Biochemist: The target is the bacterial molybdopterin synthase sulfur carrier subunit: MKVNVLAFGIAKEIVGGSTVEVELTSDATVGELRAELEEQYPRLAQLASFMIAVNNEYAVADNALQQRDEIAIIPPVSGG

The starting antibody Fv, numbered sequentially along each chain, is: VH: EVKLHQSGAELVNPGASVKISCKAPGYSITTFFLEWVKQRPGHGLEWIGEIFPLFGFKNYNEKFKDKATFTADTSSNTAYMQLSSLTSDDSAVYYCAKRSDGYWGQGTTVTVSS VL: DIELTQSPSSMYASLGERVTITCKASQDDVFFKNWFQQKPGKSPKTLIYHTSNQADGVPSRFSGSGSGQDYSLIISSLEFEDMGIYYCLQLDGDFSTFGGGTKLELK

A model of the two together, with the target as the first chain:
């Protein structure tokens, strides 16, 4: 299963573009996506916390993913 | 089911500011992208920007970065958009929307007197 | 920024006709298109989200499709209540863009 991930802010610099395609198993969860992103892009793991939104809503690690999901990674805001 | 409720119509003088509210009864306003959209009479829809309060995230269309300010108050479960330095070009209907489920507020008409 | 060109800007169609409205992105974009219907004096109503998913309560005659730069909203059999203005929206991570709209009128 391939998912497209929309990157915001500094995450764009880390992944090298506005989007990144990630290969996952067909049963993948948000937690598994986070692990894969951090493995491929170690600088994401260095952020205090980045958030994953699925279909424009907050998503928890156990939420299942589908190939058509709109996925966003949002870095923590480090000041106004 | 998410329903969005906006504050009422505003008639204001040029140079003033207005603050439009948006509520989502039954949901925390902090847990989703909330969109703000402008529509002038006889014109199409124009994206102003979005807020995701749980993440502290705000994203503005460059055209509106000096016009619009988004805030959210978690204790009242209310999002706000403030429009500043109003001119006749700011006369429009303004919507908040939760784009994931397709729910829109009823719109808030702002009329800037000339 | 990605520009979104919606075609046609207006059209006439007969009851029962198949209607297709197109939305073309200026580049291959990464994300989904939403489609909205707006009737005079009313808020927009979401018809399609994520390119092809019908929103709750939307009649089955509305469908969406597309990929890359080319996206379509299809009304399989036009009904009187479908008159109005249709908009597409695309997401760019930092900037969302509405199409210019398509006014659909009864022939």
């Amino acid at each position: 299963m391939k998912v497209n991930v929309l990157a915001f802010g500094i995450a764009k610099e880390i992944v090298g573009g506005s989007t990144v395609e990630v290969e996952l198993t067909s049963d993948a969860t948000v937690g598994e996506l986070r692990a894969e992103l951090e493995e491929q892009y170690p600088r994401l793991a260095q952020l205090a916390s980045f958030m994953i939104a699925v279909n424009n809503e907050y998503a928890v690690a156990d939420n299942a993913l589908q190939q058509r999901d709109e996925i966003a990674i949002i870095p923590p805001v480090s000041g106004g | 089911e998410v329903k969005l409720h906006q504050s009422g119509a505003e008639l204001v003088n040029p140079g003033a500011s207005v603050k439009i509210s948006c509520k989502a009864p039954g949901y925390s306003i902090t847990t989703f992208f909330l969109e703000w959209v402008k529509q002038r009479p006889g014109h199409g829809l124009e994206w102003i920007g979005e807020i995701f309060p749980l993440f502290g995230f705000k994203n503005y269309n460059e055209k509106f970065k000096d016009k619009a300010t988004f805030t959210a108050d978690t204790s009242s479960n209310t999002a706000y958009m403030q429009l500043s330095s109003l001119t006749s070009d700011d006369s429009a209907v303004y919507y908040c929307a939760k784009r994931s489920d397709g729910y829109w507020g009823q719109g808030t008409t702002v009329t800037v007197s000339s | 920024d990605i520009e979104l060109t919606q075609s046609p800007s207006s059209m006439y169609a007969s009851l029962g006709e198949r209607v297709t409205i197109t939305c073309k992105a200026s580049q291959d974009d990464v994300f989904f298109k939403n489609w909205f219907q707006q009737k005079p004096g009313k808020s927009p109503k979401t018809l399609i989200y994520h390119t092809s998913n019908q929103a709750d309560g939307v009649p089955s005659r509305f469908s969406g499709s597309g990929s890359g730069q080319d996206y379509s909203l299809i009304i399989s059999s036009l009904e009187f209540e479908d008159m109005g203005i249709y908009y597409c929206l695309q997401l760019d991570g930092d900037f969302s863009t509405f199409g210019g709209g398509t006014k659909l009128e009864l022939k």

Structural biologist: Every structure and every effect on binding here is a computer prediction, not a measurement.

Biochemist: The first trial is VH K98Y, in CDR-H3, where the lysine lies against target E57 and forms a salt bridge with it. What happens?

Structural biologist: The change is predicted to be strongly deleterious, and the complex has no reliable model. Tyrosine is bulkier and uncharged, so it probably fails to replace the charge pairing. We keep the starting design.

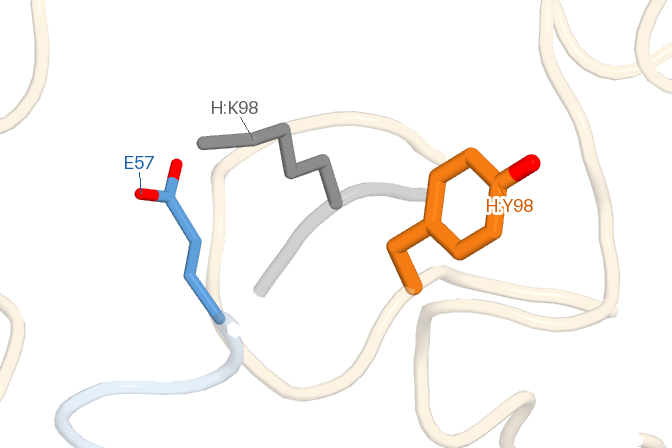
VH K98Y near target E57, with the old side chain gray, the new one orange and target residues blue. Each close-up shows one of several predicted models, with close polar atoms joined by dashes; the text counts only contacts that most of the models share.

Biochemist: What about VL D92F? This CDR-L3 aspartate only grazes target L6.

Structural biologist: It is predicted to diminish binding. The variant cannot be placed on the target with confidence, and losing so faint a contact doesn't explain the result.

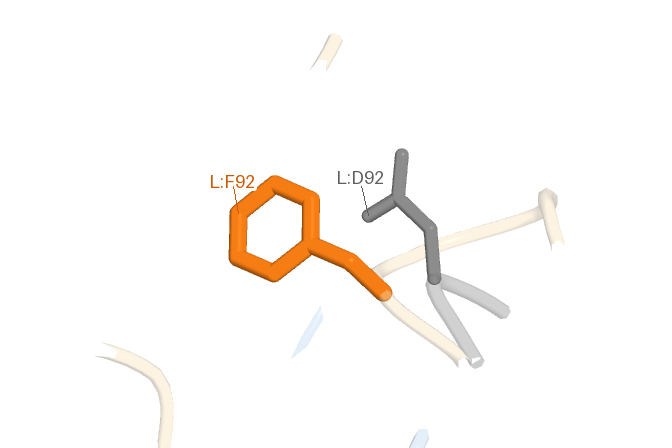
VL D92F, with no target residue close enough to draw.

Biochemist: In CDR-H2, VH F52 rests against target E57 and Y58. How does F52I fare?

Structural biologist: The prediction is deleterious, with no dependable binding geometry. Isoleucine is also hydrophobic, but its shorter, branched side chain may fit this surface less well than a flat ring.

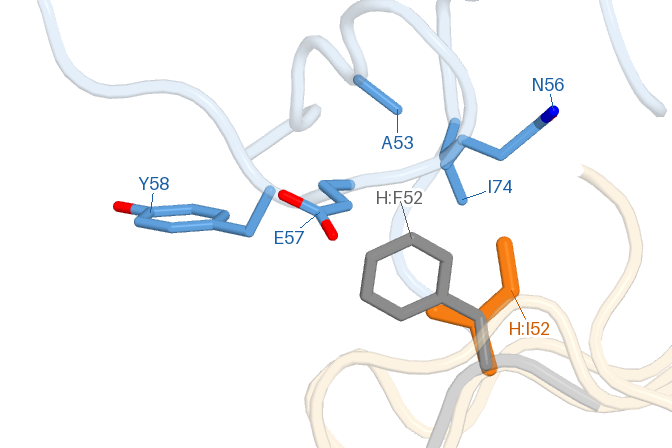
VH F52I with target A53, N56, E57, Y58 and I74.

Biochemist: Take VH F57Y together with VH R99E. F57, in CDR-H2, contacts target F8 and I74. R99, in CDR-H3, touches target N56 and makes a salt bridge with E70.

Structural biologist: The pair is predicted to diminish binding sharply, leaving the pose uncertain. Putting an acid where arginine paired with target E70 could cause repulsion, but this trial cannot separate the two changes.

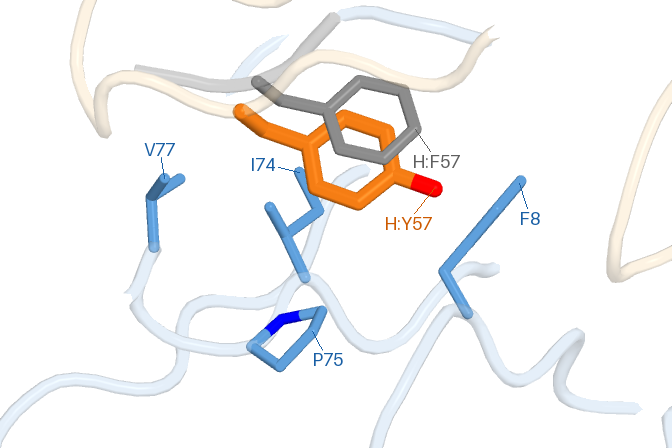
VH F57Y with target F8, I74, P75 and V77.

Biochemist: VL G93, in CDR-L3, brushes target L6 and F8. What does G93F do?

Structural biologist: A strongly deleterious effect is predicted, and no trustworthy complex emerges. There may be too little room for a ring, or the loop may need glycine's backbone flexibility.

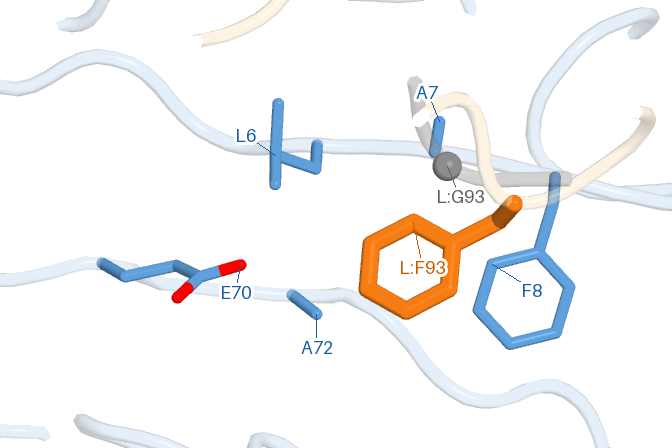
VL G93F with target L6, A7, F8, E70 and A72.

Biochemist: And VL G93R, at that same glycine beside target L6 and F8?

Structural biologist: This too is predicted to diminish binding greatly, without a convincing pose. Two large residues of different chemistry give the same result, which suggests that size or backbone shape matters here. The starting design remains the best design so far.

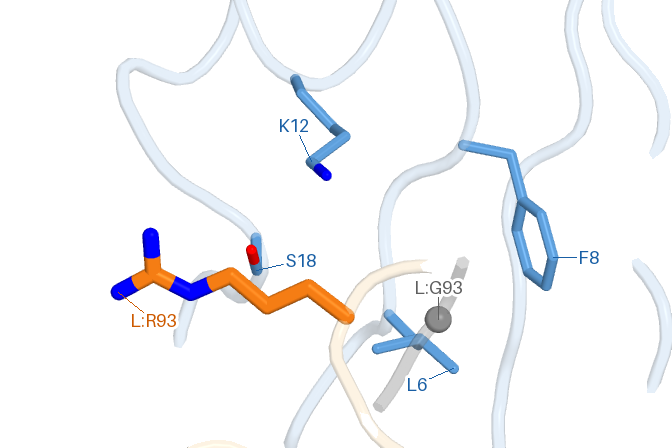
VL G93R laid onto the earlier design's pose, with target L6, F8, K12 and S18.

Biochemist: Also in CDR-L3, VL L91 makes only glancing contact with target E70. What about L91R?

Structural biologist: It is predicted to boost binding and is carried forward. The arginine lies along target L6 and forms a salt bridge with E70, while VH R99 gives up its own bridge to that acid. VH S100 gains contact with target E57, and VH K98 sits less snugly against it. Arginine probably suits this spot because it offers a hydrocarbon stem to the leucine and a positive tip to the glutamate.

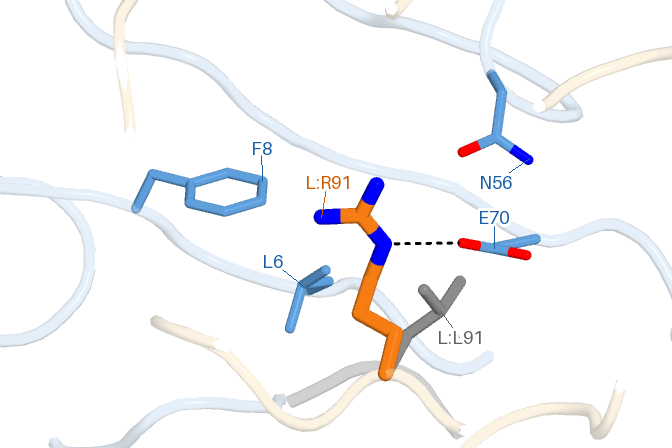
VL L91R with target L6, F8, N56 and E70.

Biochemist: On that background, try VH F55N. This CDR-H2 phenylalanine touches target M51, Y58 and I74.

Structural biologist: The change is predicted to be beneficial, giving a new best design so far. Asparagine keeps the M51 contact and hydrogen-bonds to the backbone of target P75. In VH, T31 gains contact with target Y58, F52 with I74 and F57 with P75, although S100 loses N56. The smaller residue may let its neighbours settle closer while adding a polar anchor.

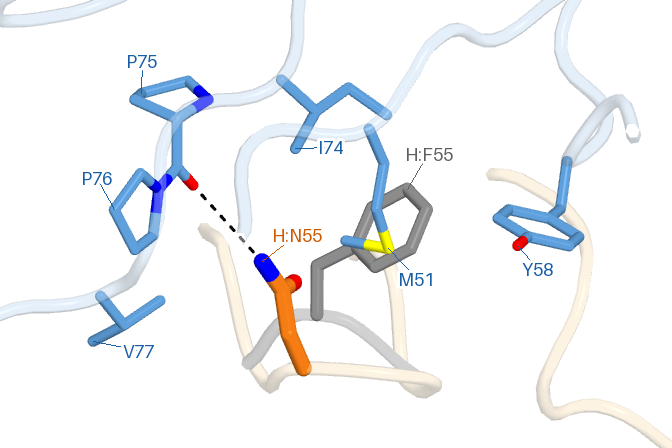
VH F55N with target M51, Y58, I74, P75, P76 and V77.

Biochemist: Now VH F52Y with VH F57Y. At this stage F52 contacts target M51, Y58 and I74, and F57 contacts target F8, I74, P75 and V77.

Structural biologist: Together they are predicted to be highly deleterious. VH Y57 keeps those contacts and hydrogen-bonds to the backbone of target G9, but VH Y52 trades target M51 and Y58 for F8. CDR-H1 rearranges too: VH F33 gains contacts, but T31 loses its backbone hydrogen bond to target Y58, and F32 leaves target E57. That shift may outweigh the new bond, though neither change can be singled out here.

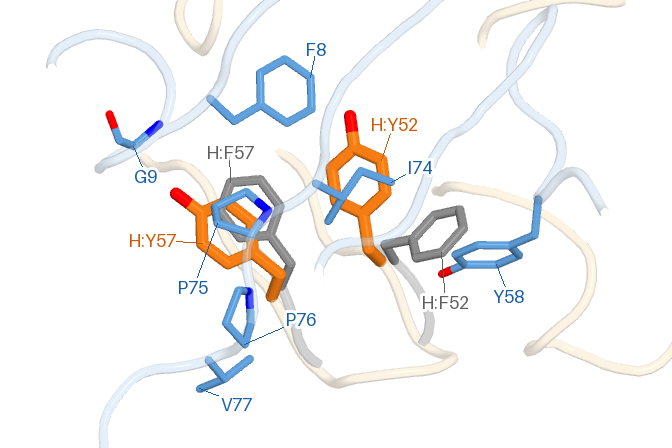
VH F57Y and VH F52Y with target F8, G9, Y58, I74, P75, P76 and V77.

Biochemist: What if VH F52Y is made alone, replacing the ring that meets target M51, Y58 and I74?

Structural biologist: Predicted binding is again greatly diminished. Tyrosine retains all three contacts and even hydrogen-bonds to the backbone of target Y58. However, VH T31 loses side contact with Y58, VL F31 leaves target L6, and VL R91 loses a hydrogen bond to target N56. The local contacts don't explain so large a drop. Together with the isoleucine result, it suggests a site closely fitted to phenylalanine.

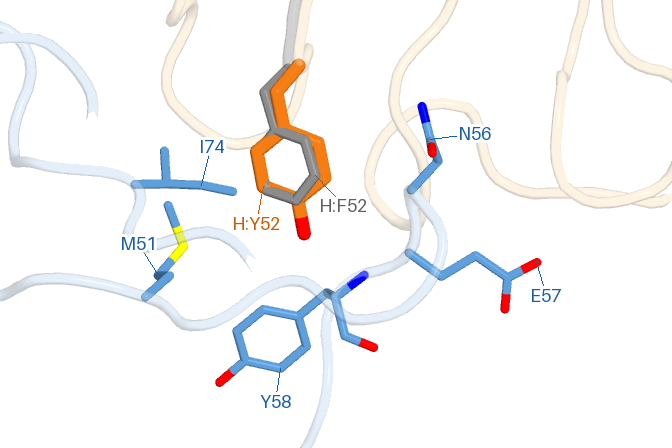
VH F52Y with target M51, N56, E57, Y58 and I74.

Biochemist: Consider VH T31L with VH F52Q. T31, in CDR-H1, touches target Y58 and shares a backbone hydrogen bond with it, while F52 meets target M51, Y58 and I74.

Structural biologist: The combination is predicted to be strongly deleterious, and its placement is unreliable. Replacing the ring with a polar amide could cost hydrophobic contact, consistent with the other results at VH 52, but T31L may contribute as well.

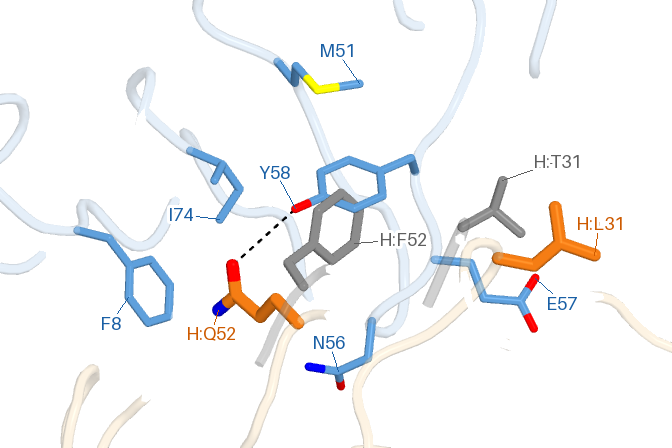
VH F52Q and VH T31L with target F8, M51, N56, E57, Y58 and I74.

Biochemist: VH K58, in CDR-H2, has no consistent contact with the target. What comes of K58L?

Structural biologist: It is predicted to be neutral and isn't kept. Leucine doesn't engage the target either, which probably explains the result. Elsewhere, VL R91 picks up target F8 without evident benefit.

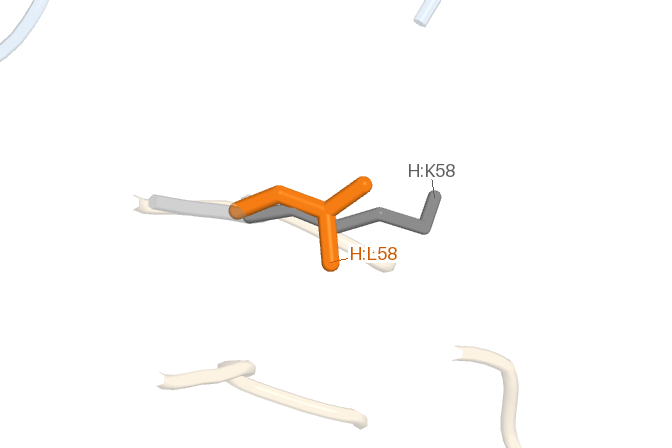
VH K58L, with no target residue near enough to show.

Biochemist: How about VH L54F with VL H50W? L54, in CDR-H2, contacts target M51 and Y58. H50, in CDR-L2, lies against target N55 and hydrogen-bonds to it.

Structural biologist: These changes are predicted to diminish binding severely. VH F54 keeps the same partners, whereas VL W50 leaves target N55 for D69 and E70, hydrogen-bonding to the latter. VH R99 regains its bridge to E70, among other gains, but VH S100 loses its hydrogen bond and contact with target E57. Disturbing the polar contacts at N55 and E57 is a plausible cause, although neither change is tested alone.

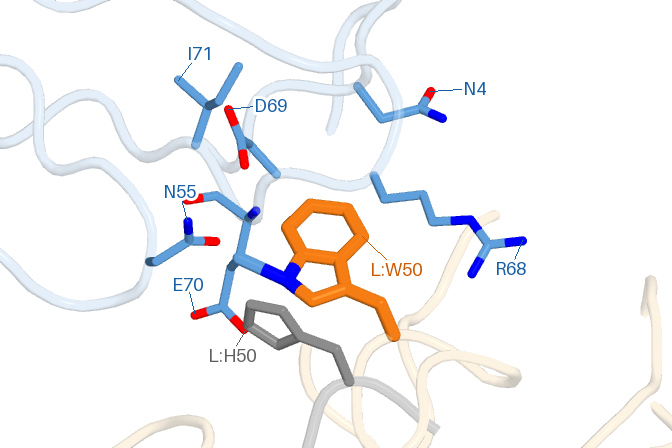
VL H50W with target N4, N55, R68, D69, E70 and I71.

Biochemist: VL N53, in CDR-L2, makes no lasting target contact. What does N53R do?

Structural biologist: The predicted effect is neutral, so the best design so far stands. The arginine comes near target R68, and a like charge there presumably has little to offer.

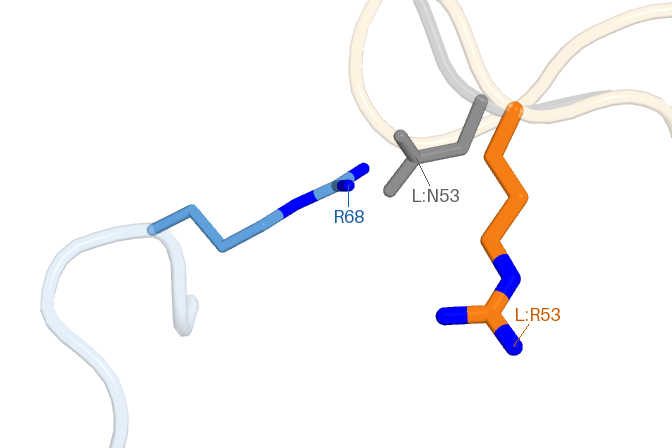
VL N53R with target R68.

Biochemist: Try VL S52D with VL D92F. S52, in CDR-L2, just skims target R68, and D92 now has no persistent target contact.

Structural biologist: The pair is predicted to boost binding, and both changes are kept. VL D52 forms a salt bridge with target R68, and VL H50 adds a hydrogen bond to R68 involving the backbone. VL F31 takes over contact with target E70 from VL F32, while VH T31 loses side contact with target Y58. VL F92 doesn't engage the target, and D92F alone was predicted to be deleterious in the starting design. The new charge pair is therefore the likelier explanation, but S52D is never isolated.

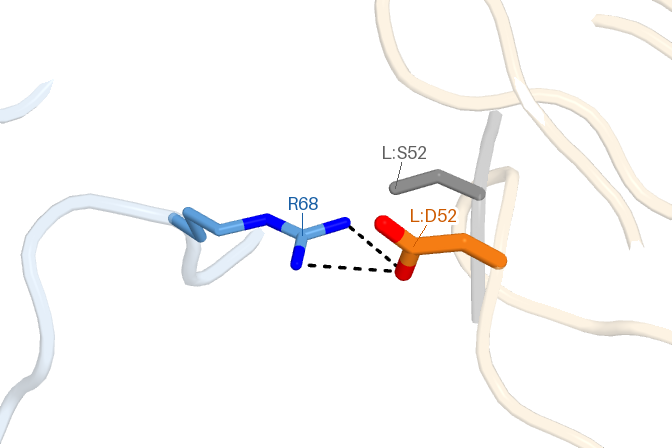
VL S52D with target R68.

Biochemist: Which design comes out best overall?

Structural biologist: The one carrying VH F55N with VL S52D, L91R and D92F. It has a confidently modelled interface and is predicted to bind far better than the start. Its sequence is: VH: EVKLHQSGAELVNPGASVKISCKAPGYSITTFFLEWVKQRPGHGLEWIGEIFPLNGFKNYNEKFKDKATFTADTSSNTAYMQLSSLTSDDSAVYYCAKRSDGYWGQGTTVTVSS VL: DIELTQSPSSMYASLGERVTITCKASQDDVFFKNWFQQKPGKSPKTLIYHTDNQADGVPSRFSGSGSGQDYSLIISSLEFEDMGIYYCLQRFGDFSTFGGGTKLELK

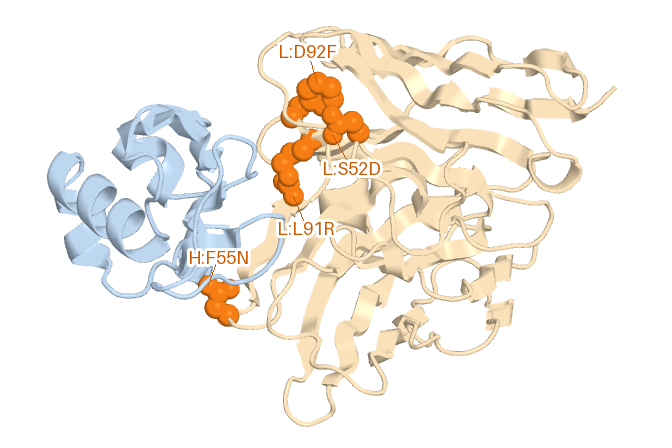
The final complex, with the target pale blue, the binder pale orange and side chains that differ from the start as orange spheres.

Biochemist: So what does this target want from a binder?

Structural biologist: The predictions favor hydrophobic coverage of target F8, M51, Y58 and I74, supplied by VH F33, F52, L54 and F57. VH 52 prefers phenylalanine to everything else tried, while a small polar asparagine at VH 55 can reach the backbone of target P75. VH T31 and F33 add backbone hydrogen bonds to target Y58 and N56, and VH S100 and VL H50 hydrogen-bond to target E57 and N55.

They also favor complementary charges: VH K98 for target E57, VL R91 for E70, VL D94 for K12 and, less certainly, VL D52 for R68. They argue against large residues at VL G93, against trading the VH K98 charge for a ring, and against assuming that an extra hydrogen bond will pay off when neighbouring contacts are lost.